Antibody Fv replacements at a thioredoxin surface

A binder at this site must accommodate charged arginines set among exposed leucine, proline and tryptophan side chains, a mixture of polar and oily chemistry spread over helices and loops. The target is the thiol reductase thioredoxin of Candidatus Bathyarchaeota archaeon, and the binder is an antibody Fv. All structures and binding effects described here are computed predictions, not measurements.

Target sequence: MSDVLTVVDFWHERCPWCLMLDPVINELAEEYAGKIKFVKLNVLQSLGNRKLALSYGIMGTPTLVFFCAGRIVGQAVGFMPKENLKKILNDMLQRHRDCIEKSTPLEI

Starting Fv: VH: QVQLQESGAGLVKPSETLSLTCGVAGGSIRGASWSWIRQPPGKGLEWIGEINFTGLTLYNPSLKSRVTISVDTSKSQFSLKLSSVTAADTAVYYCARMYSGFIRDLYLGYWGQGTLVTVSS VL: DIQMTQSPSILSASVGDRVTITCRASQSIGYVLAWYQQKPGKAPTLVIYDASTLQSGVPSRFSGTESGTEFTLTISSLQPDDFATYYCQQGVRLPETFGQGTKLEIK

Structure prediction before any mutation:
Amino acid sequence: MSDVLTVVDFWHERCPWCLMLDPVINELAEEYAGKIKFVKLNVLQSLGNRKLALSYGIMGTPTLVFFCAGRIVGQAVGFMPKENLKKILNDMLQRHRDCIEKSTPLEI
Amino acid sequence: QVQLQESGAGLVKPSETLSLTCGVAGGSIRGASWSWIRQPPGKGLEWIGEINFTGLTLYNPSLKSRVTISVDTSKSQFSLKLSSVTAADTAVYYCARMYSGFIRDLYLGYWGQGTLVTVSS
Amino acid sequence: DIQMTQSPSILSASVGDRVTITCRASQSIGYVLAWYQQKPGKAPTLVIYDASTLQSGVPSRFSGTESGTEFTLTISSLQPDDFATYYCQQGVRLPETFGQGTKLEIK
Repeated sequence: MSDVLTVVDFWHERCPWCLMLDPVINELAEEYAGKIKFVKLNVLQSLGNRKLALSYGIMGTPTLVFFCAGRIVGQAVGFMPKENLKKILNDMLQRHRDCIEKSTPLEI
Repeated sequence: QVQLQESGAGLVKPSETLSLTCGVAGGSIRGASWSWIRQPPGKGLEWIGEINFTGLTLYNPSLKSRVTISVDTSKSQFSLKLSSVTAADTAVYYCARMYSGFIRDLYLGYWGQGTLVTVSS
Repeated sequence: DIQMTQSPSILSASVGDRVTITCRASQSIGYVLAWYQQKPGKAPTLVIYDASTLQSGVPSRFSGTESGTEFTLTISSLQPDDFATYYCQQGVRLPETFGQGTKLEIK
């Protein structure tokens, strides 16, 4: 559906590091507008959300999972400063480009 | 297995400070969340507060002005101080370990035996 | 604060009975509900977490369910060791709160 890199933020209300990460995510969501889609998933909201988090092997929060067309291209666990997360986002954008290019071979 | 043991004075005078220590054995005190819970005789359970795995303290608002929870990692202990006690603070006091990790940080998986503290002149 | 309301307050039953204890949260807590068992003079012990997941070492006769803000604890065939007071607990919204307790007594 979406051909942009999607980042899912797995979090919950009793996670202090999740709450500290929120402003960092908000700033980067504006800086990467049109390049990265940011989605939040509350792991305590429902058993469905819990099952989804477990299916991705998530063992702690916050965890960011990076998707290319529904496939995981990377994962980042825990809080980090904006500069560190920005480096991760740029790496994930490269992995996303590689994922898309493999799926769409060029013709002469 | 993690083992918890409360200690401290069992009798405290009104207006004084209740002080308890929880000794932690069989596991690291770092990286876990530690709670205090109390139970007045014949009554239900009341959460007092916790110190979470980041070192942040969180207190029941009904007690917040009177409560201090702290950790001494060198002694593998965490403590409770409750100031300005009255007869209403008479209870069995429990320390407890919350599970660390993904979802289980919200549940009290290991409890101490409890210690009765009586507030009486 | 989220109030946790248990019913009944006292439940009299015989060994072998099927018993059910109910806990209602005053606000949504998702599935984040624990059940504790407490025997006289002892600390509580965790029986069920995440509404329906048995803690390690808990007999399979214990089960839990969730529907909206209502939660149940069921013991399918009551054993002598099960006579105790049971508490539900939520910790997703601070302060953490417990139900007032259900005393399960021998008839």

Numbering is sequential along each chain. At the start, heavy E50 and light E96 form salt bridges with target R14, and light D50 forms one with target R50. Heavy I103 and L106 and light Y31 and V32 gather around target L44, while heavy F53 and T54 rest against target W17. This design is the initial running best.

In round 1, given heavy T54D and I103E, predicted binding rises. In CDR-H3, heavy I103 lies against target L44, whereas the glutamate reaches target G60 and T61 and hydrogen-bonds to target H12 and T61. Heavy position 54 loses its steady contact with target W17. Elsewhere, heavy R104 gains a hydrogen bond to the target R14 backbone, and light S28 gains one to target Q45. The new polar contacts may outweigh the lost packing, and both replacements are carried forward.

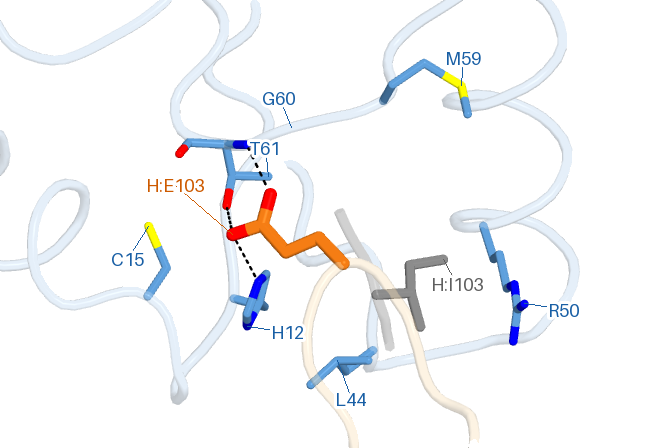
Heavy I103E near target H12, L44, G60 and T61, with the old side chain gray, the new one orange and target residues blue. In every panel, a dashed line is a polar contact in that particular model; the text goes by what most predictions agree on, which may be fewer bonds.

For round 2, light Y31G and L94E, the predicted binding outlook is strongly negative. Light Y31 in the running best hydrogen-bonds to the target backbone at V43 and L44 and covers target L44, S46 and L47, while light L94 meets target R14. The variant cannot be placed reliably. Loss of the broad tyrosine ring is a plausible cause, although the glutamate may also contribute.

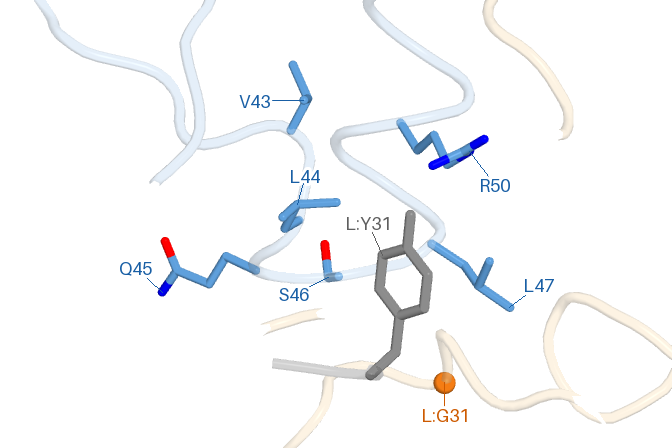
Light Y31G beside target V43, L44, S46 and L47.

Round 3 combines heavy F102G with light V32A and G91R and, per the model, probably impairs recognition severely. Beforehand, heavy F102 contacts target V43, L54 and I58, light V32 contacts target L44, and the light G91 backbone hydrogen-bonds to target R14. No dependable complex emerges. The replacements may both strip away nonpolar packing and crowd a positive charge against target R14.

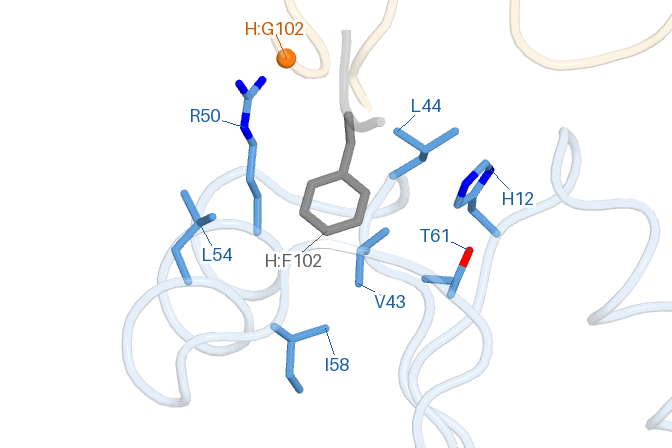
Heavy F102G, laid onto the earlier design's pose, near target V43, L54 and I58.

In round 4, light Y31I and R93Y bring a steep decline in computed affinity from the running best. Light R93 only grazes target E13, so light Y31 has more to lose. Isoleucine is hydrophobic but has neither the flat ring nor the hydroxyl of tyrosine. The variant's placement is uncertain, so this explanation remains an inference.

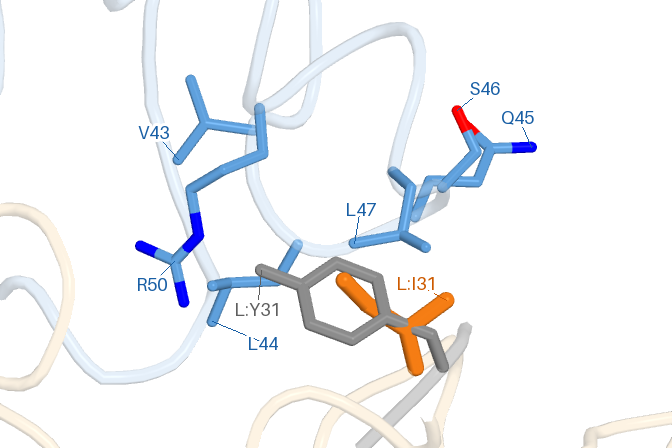
Light Y31I with target V43, L44, L47 and R50.

Round 5 puts heavy E103L and light G30S and V92T on the binder, and predicted binding is up against the running best. Heavy L103 gives up the glutamate's hydrogen bonds and lies along target R50. Light S30 hydrogen-bonds to the backbone of target Q45, a residue the glycine only brushes, and light T92 keeps target L44 but leaves target E13.

The pose also shifts. Heavy D54 gains a hydrogen bond to target W17 and heavy L56 meets target P16, while heavy F102 leaves target V43 and heavy R104 leaves target R14. The benefit may lie in this overall reseating, and all three replacements are kept.

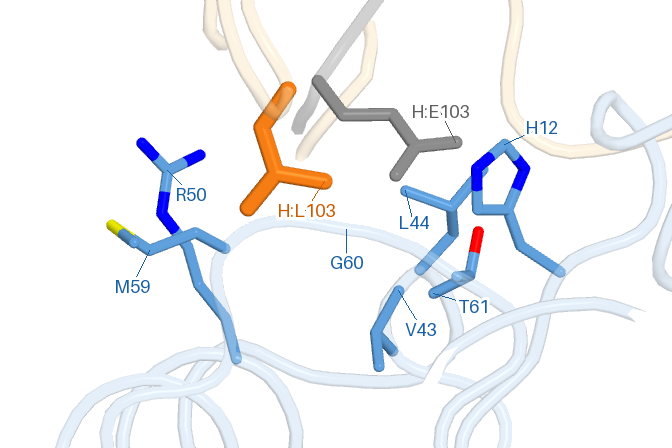
Heavy E103L among target H12, L44, R50 and T61.

All told, the round 6 variant, light T92G with E96T, is predicted to bind more strongly. In CDR-L3, light G92 now only skims target L44, and light T96 still touches target R14 but cannot form the glutamate's salt bridge. Heavy L103 gains contact with target L44, and light Y31 loses its hydrogen bond to target V43. These contacts do not readily explain the gain, though heavy E50 remains as a countercharge for target R14. This variant becomes the running best.

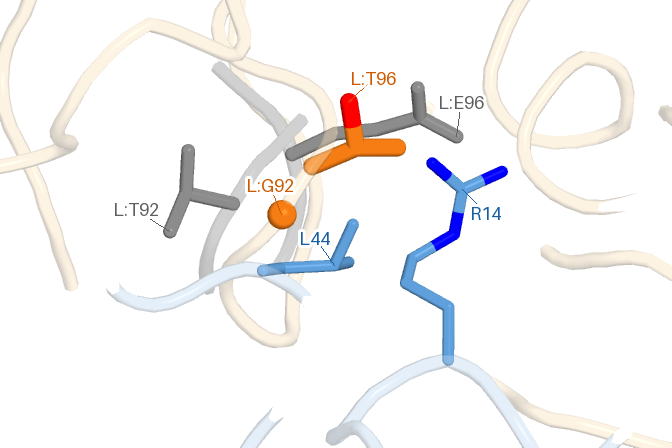
Light T92G and E96T beside target R14 and L44.

In round 7, given heavy L103E and light Y31Q and L94H, modelled binding drops. Heavy E103 touches target H12 and L44 but leaves target R50, and lacks its round 1 hydrogen bonds. Light Q31 keeps target L47 but not S46 or R50, and heavy F102 loses target L54 and I58. Light H94 preserves a backbone hydrogen bond to target E13. Thinner packing may explain the drop, and the value of heavy E103 seems to depend on its surroundings.

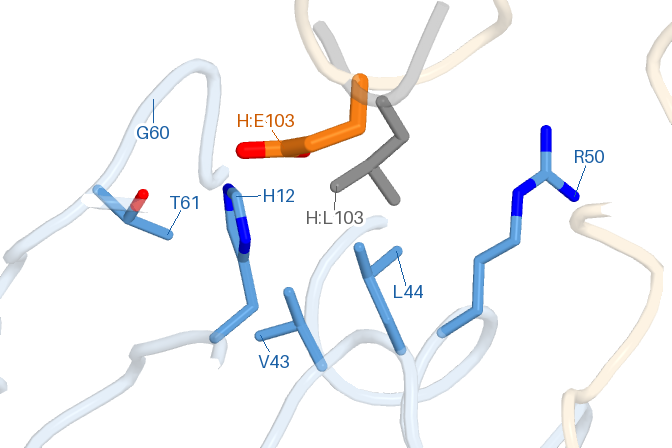
Heavy L103E near target H12, L44 and R50.

For round 8, heavy D54I and L58W, the computed binding outlook is sharply negative. Heavy I54 spreads over target P16, W17 and M20 but forfeits the hydrogen bond to the tryptophan. Heavy L58 sits against target R14 and P16, whereas W58 merely grazes target L19. Heavy L56 also loses target W17 and M20, which suggests that the added bulk in CDR-H2 displaces existing packing.

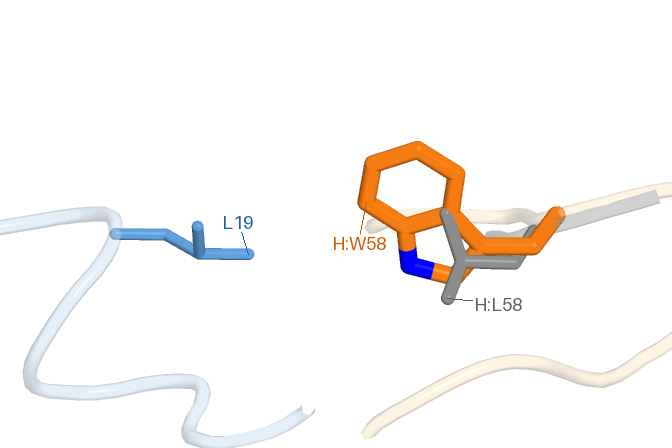
Heavy L58W near target L19, with the old binder laid onto the new pose.

Round 9 pairs heavy L106D with light Y31E and, according to the model, probably weakens recognition greatly. Heavy L106 normally lies against target R14 and L44, with its backbone hydrogen-bonded to the arginine, and light Y31 covers target S46, L47 and R50. The variant has no trustworthy bound structure. Despite the nearby arginines, carboxylates may be too costly to desolvate at these packing positions.

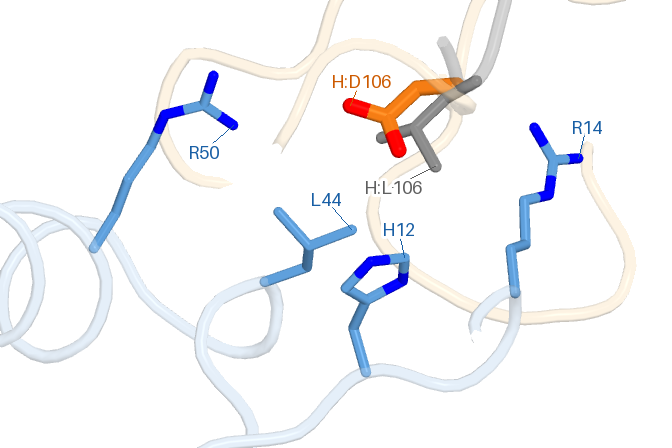
Heavy L106D with target H12, R14, L44 and R50.

In round 10, heavy L106W and light S30L give a large decline in predicted affinity from the running best. Heavy L106 fits against target R14 and L44, while light S30 makes only glancing contact with target L44 through L47. Both side chains grow, so crowding is plausible, but the variant's position is too uncertain to locate a clash.

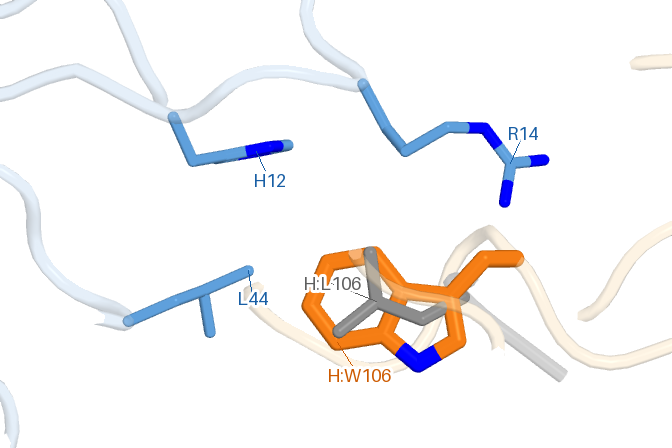
Heavy L106W beside target H12, R14 and L44.

Round 11 places heavy L103H and light Y31A and D50N on the binder, and expected binding is far down against the running best. All three original residues engage target R50, the leucine and tyrosine through packing and the aspartate through a salt bridge. No reliable arrangement is found for the variant, possibly because that arginine loses nonpolar cover and its countercharge together.

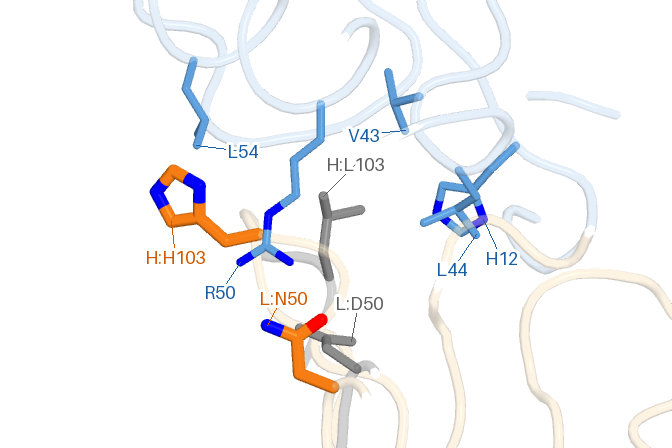
Heavy L103H and light D50N, laid onto the earlier design's pose, near target L44, R50 and L54.

Overall, the round 12 variant, heavy E50Y with F102L, is predicted to bind much more weakly. In the running best, heavy E50 supplies the remaining salt bridge to target R14, and heavy F102 spans target L54 and I58 through T61. Tyrosine removes the charge and leucine offers less surface than the ring. Either could be responsible, and the new contacts cannot be assigned with confidence.

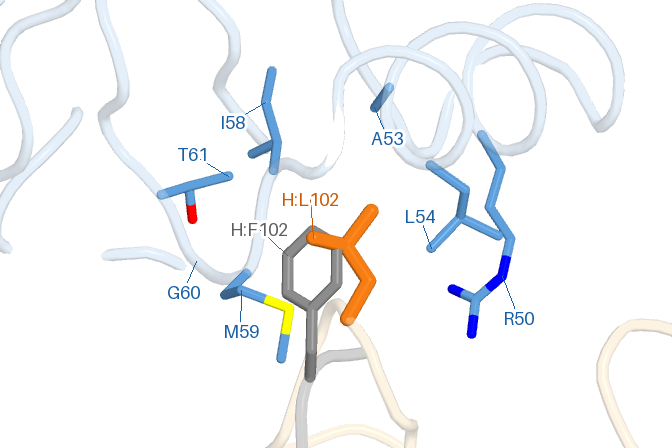
Heavy F102L among target L54, I58, M59, G60 and T61.

In round 13, given heavy L56F and light Y31A and V32L, predicted binding drops steeply. Heavy F56 retains target P16, W17 and M20, and light L32 retains target L44. Light A31, however, scarcely reaches target L47 and loses target S46 and R50. The missing tyrosine is the most visible deficit, although its effect is not isolated.

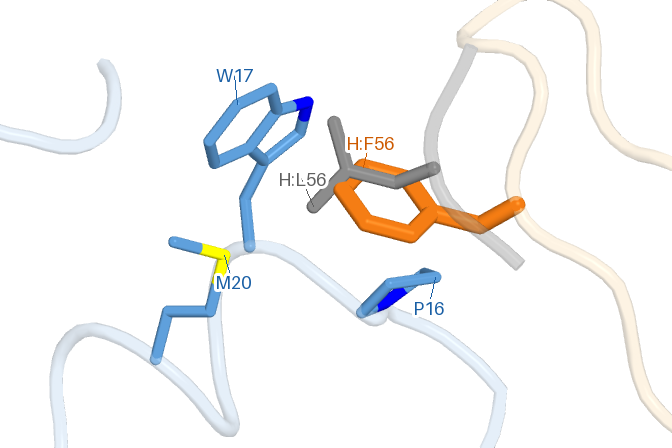
Heavy L56F beside target P16, W17 and M20.

For round 14, heavy L56W and light L94K, the modelled binding outlook is strongly negative. Heavy W56 meets target P16, W17 and M20 as the leucine does, and light K94 keeps the backbone hydrogen bond to target E13. The contacts therefore leave the result unexplained. A strained fit of the indole, or lysine's charge near target R14, might contribute.

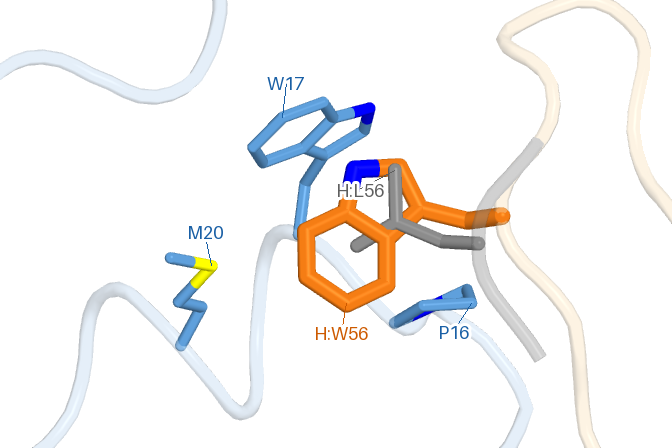
Heavy L56W with target P16, W17 and M20.

Round 15 joins heavy L56F and L106Q and, per the model, probably impairs recognition severely. Heavy F56 here loses target W17. Heavy Q106 still touches target R14 but loses both the backbone hydrogen bond to it and the contact with target L44, which heavy L103 also leaves. A new hydrogen bond from light T96 to target R14 apparently fails to compensate.

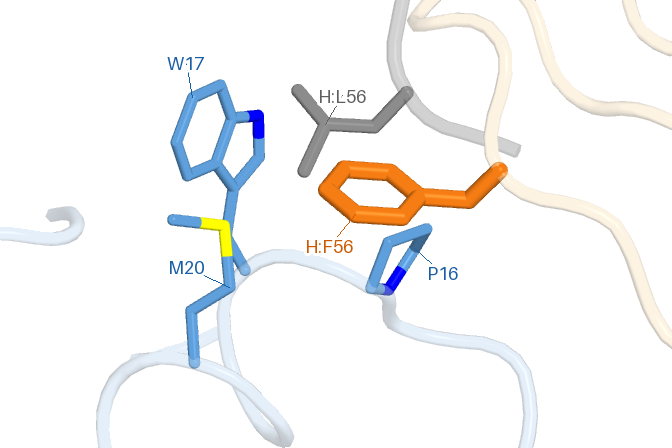
Heavy L56F near target P16, W17 and M20.

The best design overall is that of round 6, which differs from the start by heavy T54D and I103L and light G30S, V92G and E96T. It is predicted to bind far better than the start, and its interface is modelled with confidence.

Best Fv: VH: QVQLQESGAGLVKPSETLSLTCGVAGGSIRGASWSWIRQPPGKGLEWIGEINFDGLTLYNPSLKSRVTISVDTSKSQFSLKLSSVTAADTAVYYCARMYSGFLRDLYLGYWGQGTLVTVSS VL: DIQMTQSPSILSASVGDRVTITCRASQSISYVLAWYQQKPGKAPTLVIYDASTLQSGVPSRFSGTESGTEFTLTISSLQPDDFATYYCQQGGRLPTTFGQGTKLEIK

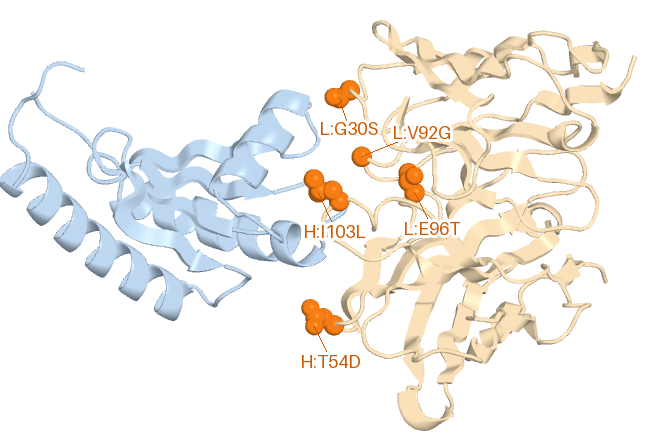
The whole final complex, with the target pale blue, the binder pale orange and side chains that differ from the start as orange spheres.

The predictions favor a binder that gives each target arginine an acidic partner and nonpolar neighbors. Target R14 takes heavy E50, with leucines at heavy 58 and 106 and backbone hydrogen bonds from heavy L106 and light G91, while a further acid at light 96 appears dispensable. Target R50 takes light D50, flanked by light Y31 and heavy L103. Aromatic rings are favored at light 31, over target S46, L47 and R50, and at heavy 102, over target L54 and I58 through T61. Moderate aliphatic side chains at heavy 103, heavy 106 and light 32 suit target L44, and the patch around target W17 suits heavy L56 beside a hydrogen-bonding heavy D54.

Because the replacements come in groups, each single-position preference is an inference. Taken together, the predictions argue against removing either aromatic ring, neutralizing heavy E50 or light D50, enlarging heavy L56, L58 or L106 into aromatics, and placing polar or charged side chains at heavy 106 or light 94.